The target is a 3-dehydroquinate synthase N-terminal domain-containing protein from Erysipelotrichales.

Target sequence: MSETKKRVYTGRGITRKLKAYIPETDNMMILCETSVCEAVVNRICHQFPQAAVYMAVTSQHMNTFDAMEAIVHFLYHKGFRKHSSMLIVGGQQLKALGGFTASSYYCGIDYMYIPVSEQLTQHDRADICGIDLLGITDVLQAAYAPCAVFQDAEIFELMNAESYDF

Starting nanobody, numbered sequentially along the chain: QVQLQESGGGLVQAGGSLRLSCAASGRTIFIYARGWFRQAPGKEREFVAAINLGRDKTNYADSVKGRFTISRDNAKNTVYLQMNSLKPEDTAVYYCAARALGEDGTWSSYWGQGTQVTVSS

All structures and binding outcomes here were predicted by computation, and none was measured.

The first mutant carried R55Y in CDR2. Against the starting design, its predicted outcome was a large loss. R55 had rested against target S35 and hydrogen-bonded to the backbone of target M159, whereas the mutant had no reliable binding pose. A rigid, neutral ring probably could not replace arginine's flexible reach and charged, hydrogen-donating tip.

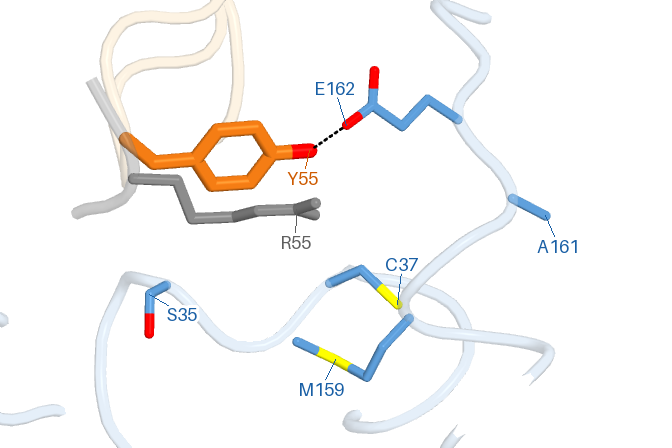
R55Y near target S35, M159 and E162, with the old side chain gray, the new one orange and target residues blue. In every panel, a dashed line is a polar contact in that particular model; only those that persist from model to model count as bonds in the text.

Relative to the starting design, S109H in CDR3 made the predicted interaction stronger. Both serine and histidine touched target F166, but a ring may offer that aromatic side chain more surface. Elsewhere, binder Y32 shifted from target V36 and C37 toward M55, and binder L101 reached target V53. H109 was carried forward.

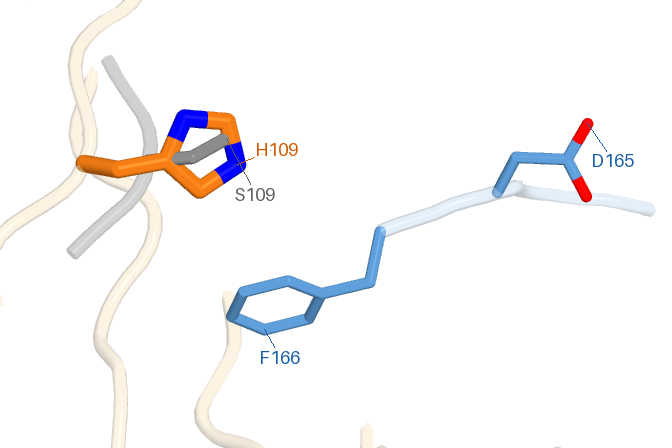
S109H beside target D165 and F166.

The next mutant combined A33N in CDR1, R55M in CDR2 and A97V in CDR3. Compared with the best design so far, it showed a large loss of predicted affinity. Both alanines had lain against target F166, and R55 against target S35, but the mutant could not be placed with confidence. Crowding near F166 or removal of the arginine could each have been responsible.

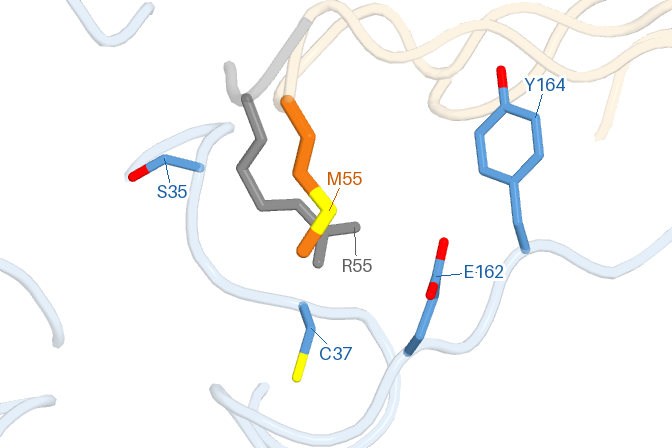
R55M with target S35, C37, E162 and Y164.

For W107F in CDR3, the computed outcome against the best design so far was a loss. Tryptophan had covered target helix residues E38 and V41 and hydrogen-bonded to N42. Phenylalanine touched the same residues but had no donor for that bond. Binder Y32 also lost its bond to the backbone of target E38, so the cost may have been partly indirect.

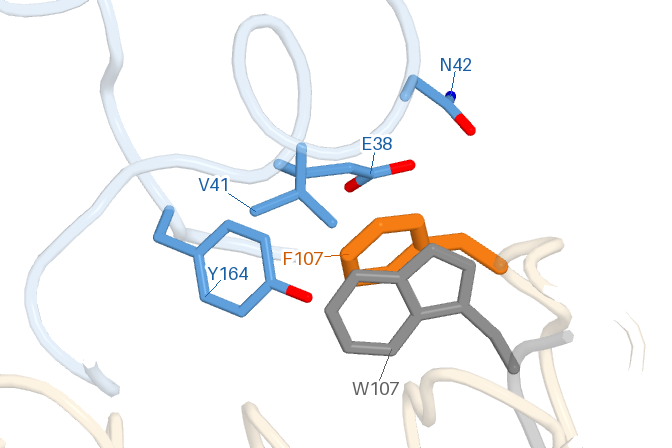
W107F with target E38, V41 and N42.

Together, A33L, K57T in CDR2 and W107F strengthened the modelled interaction relative to the best design so far. L33 reached target Y164 as well as F166, a suitable setting for a hydrophobic side chain. T57 replaced lysine's salt bridge to target E162 with hydrogen bonds to E162 and Y164. F107 again gave up the bond to target N42. Since W107F alone had been unfavorable, the benefit probably came from one or both of its companions. All three changes were kept.

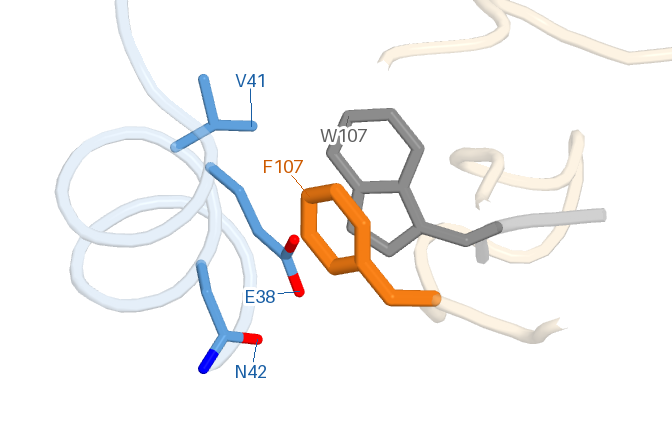
W107F, one of this mutant's changes, against target E38, V41 and N42.

A mutant carrying Y32M and R34Y in CDR1, along with T57L, showed far lower predicted affinity than the best design so far. Binder residue 32 moved from target C37 and E38 to T34 and M55, while binder residue 34 only grazed target F166 before and after. L57, lacking a hydroxyl, lost threonine's bonds to target E162 and Y164. That was a plausible cost, although no change was tested alone.

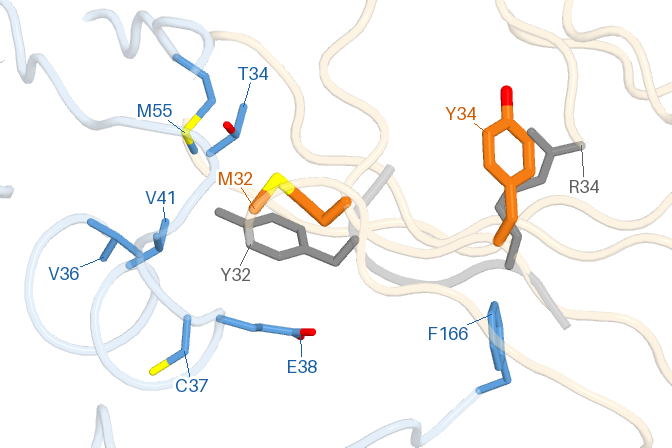
Y32M and R34Y among target T34, C37, E38, M55 and F166.

With the best design so far as the reference, the predicted result of A50S in CDR2, R55S and F107V was a heavy loss. No dependable pose emerged. The changes put a polar group against target Y164 and F166, shortened the side chain that had reached target M159, and removed the ring from the target helix. Their effects could not be separated.

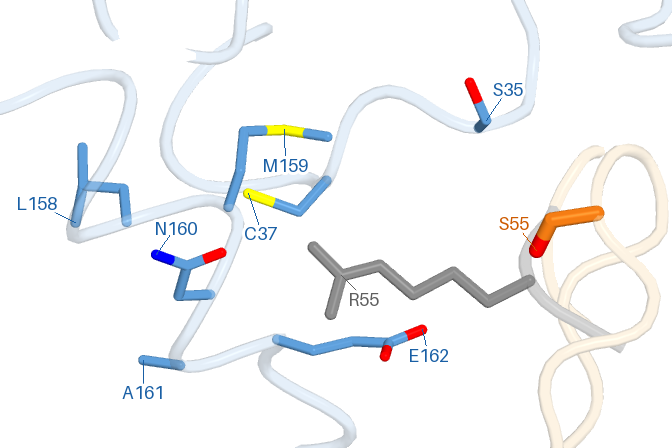
R55S near target S35, M159 and E162.

R55Y, T58V and N59L, all in CDR2, made the predicted interaction much weaker than in the best design so far. R55 had bonded to the backbone of target M159, T58 had bonded to target Y164 through its own backbone, and N59 had leaned on Y164. The mutant's placement was uncertain. R55Y alone had done the same to the starting design, making it the leading suspect.

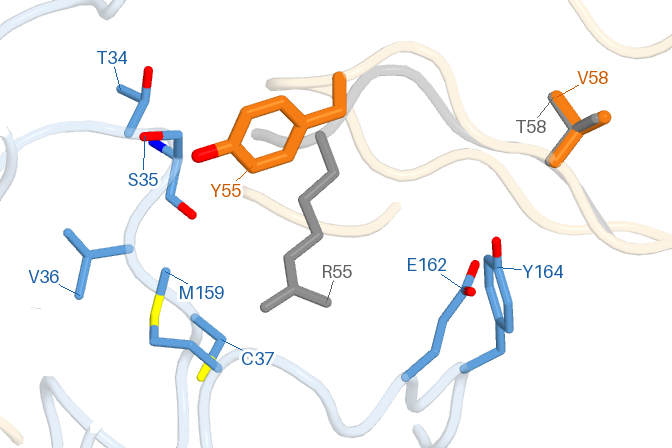
R55Y and T58V laid onto the earlier design's pose, near target S35, M159, E162 and Y164.

The binder carrying only R55E showed a steep drop in computed affinity from the best design so far, again without a trustworthy pose. Glutamate could not donate arginine's hydrogen bond to the backbone of target M159, and its negative charge may have been repelled by target E162.

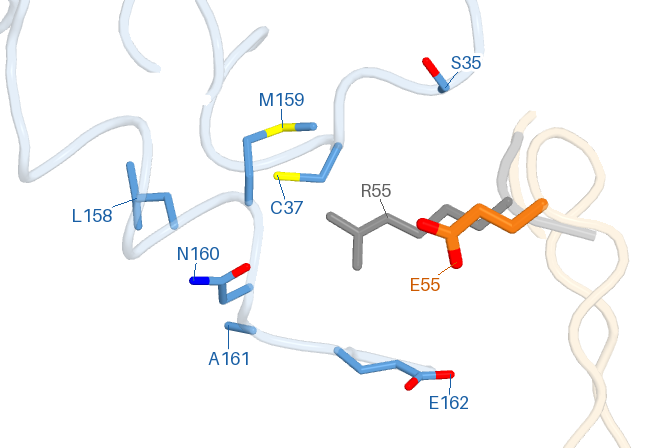
R55E laid onto the earlier design's pose, near target S35, M159 and E162.

For F30Y in CDR1, the predicted outcome against the best design so far was a loss. Either ring sat against target T34 and M55, and neighboring contacts even grew, so the contacts did not explain the result. The added hydroxyl may have been poorly accommodated beside the methionine.

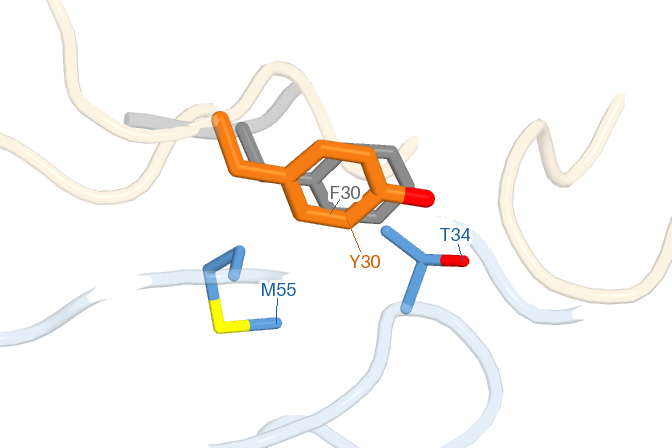
F30Y beside target T34 and M55.

Relative to the best design so far, F107H greatly weakened the modelled interaction. Histidine stayed against target E38 and V41 and restored a hydrogen bond to N42, but binder R55 and T57 lost their bonds to the target. A bond to N42 was evidently not enough, and the smaller, more polar ring may have suited V41 less well.

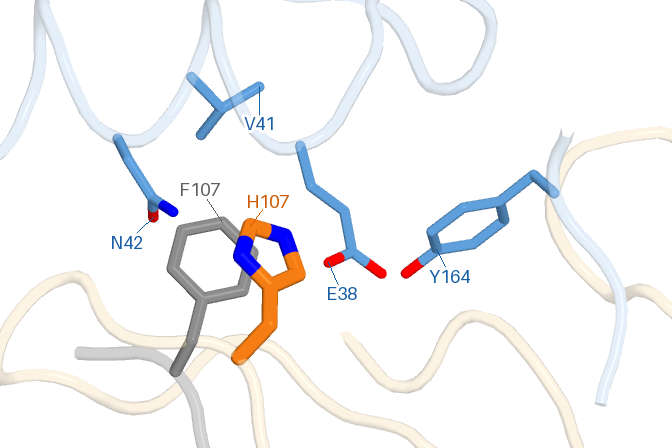
F107H with target E38, V41 and N42.

The G54T mutant, changed in CDR2, showed essentially the same predicted affinity as the best design so far. Glycine had only brushed target T34 and S35, whereas threonine settled against S35 and C37. The extra contact may have been offset by the loss of glycine's backbone freedom. G54 was retained.

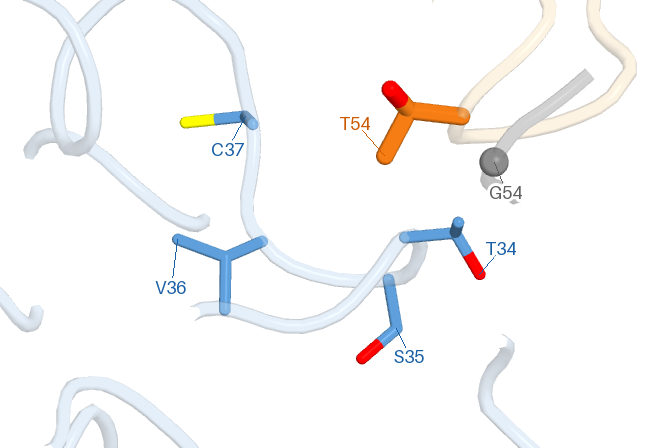
G54T beside target T34, S35 and C37.

The computed outcome for Y32W, set against the best design so far, was a large loss. Tyrosine had lain against target C37 and E38, but tryptophan gave no convincing pose. Its larger double ring may not have fitted where the target loop meets the helix.

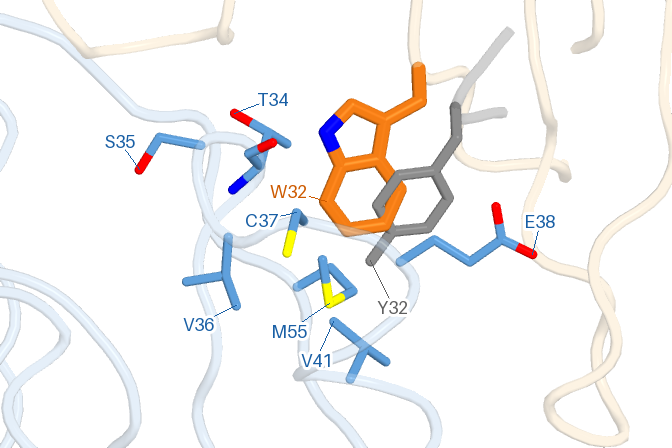
Y32W near target T34, C37 and E38.

At the same position, Y32P made the predicted interaction stronger than in the best design so far. Proline gave up tyrosine's contacts and made no lasting ones of its own. However, binder I29 and L101 now met target M55, and binder R55 met target S35. Removing bulk or stiffening CDR1 may have let these residues settle closer. P32 was carried forward.

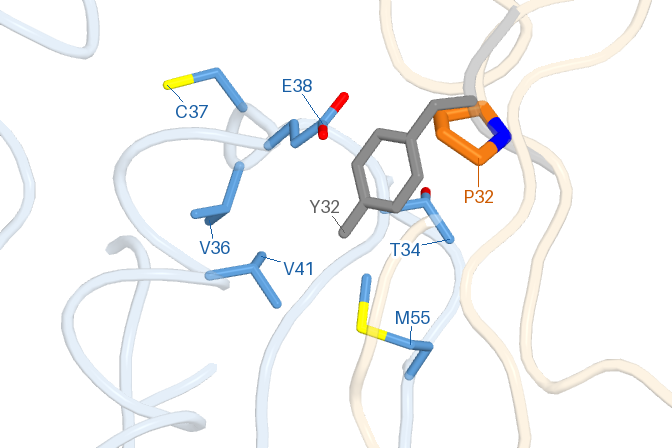
Y32P near target C37, E38 and M55.

A mutant with P32Q, F107Y and H109S showed a gain in predicted affinity over the best design so far. Q32 added a hydrogen bond to the backbone of target T34, which proline could not donate. Y107 kept a ring on target E38 and V41 but left N42, and the restored S109 only skimmed target F166. Binder R99 also lost some packing. The new bond may have helped, but no single change could be credited. All three were kept.

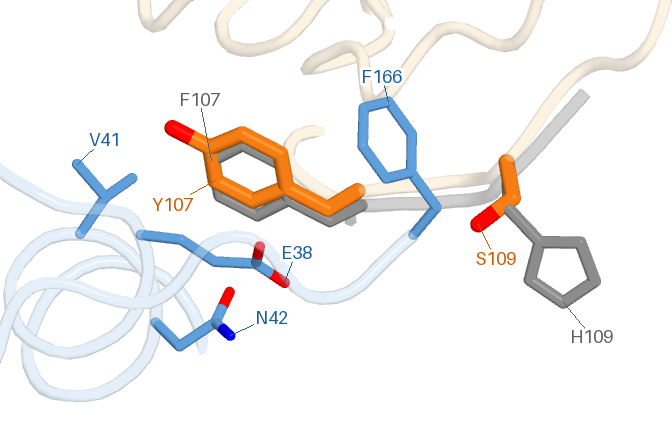
F107Y and H109S with target E38, V41, N42 and F166.

That last mutant was the best overall, with a confidently modelled interface and far stronger predicted binding than the start. Its net changes were Y32Q, A33L, K57T and W107Y.

Final sequence: QVQLQESGGGLVQAGGSLRLSCAASGRTIFIQLRGWFRQAPGKEREFVAAINLGRDTTNYADSVKGRFTISRDNAKNTVYLQMNSLKPEDTAVYYCAARALGEDGTYSSYWGQGTQVTVSS

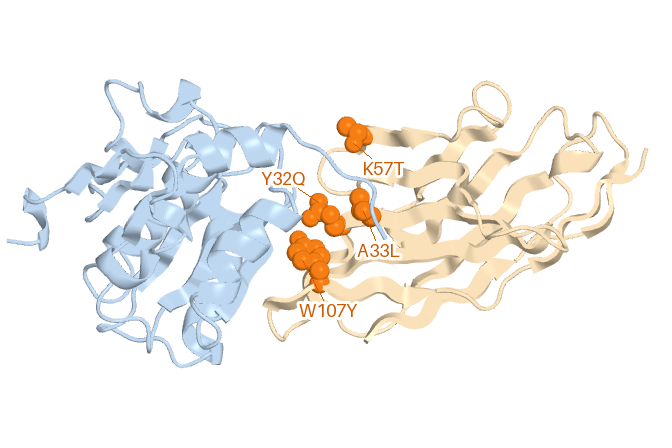
The final complex, with the target pale blue, the binder pale orange and side chains that differ from the start as orange spheres.

The predictions favored nonpolar binder side chains around target Y164 and F166, supplied by L33, F37, A50 and A97, with T57 hydrogen-bonding to Y164. They also favored hydrophobic cover for target M55 from binder I29, F30 and L101, with phenylalanine preferred to tyrosine at position 30. The clearest preference was for arginine at binder position 55, which in the final model bonded to the backbones of target S35 and M159 and formed a salt bridge with E162. Every mutant that replaced it lost a reliable pose.

At the target helix, the favored designs paired binder R99 with target E38 and laid a tryptophan, phenylalanine or tyrosine at position 107 over E38 and V41. Binder position 32 accepted proline or, alongside other changes, glutamine. The predictions argued against tryptophan at 32, histidine at 107, and assuming that an added contact would improve a design.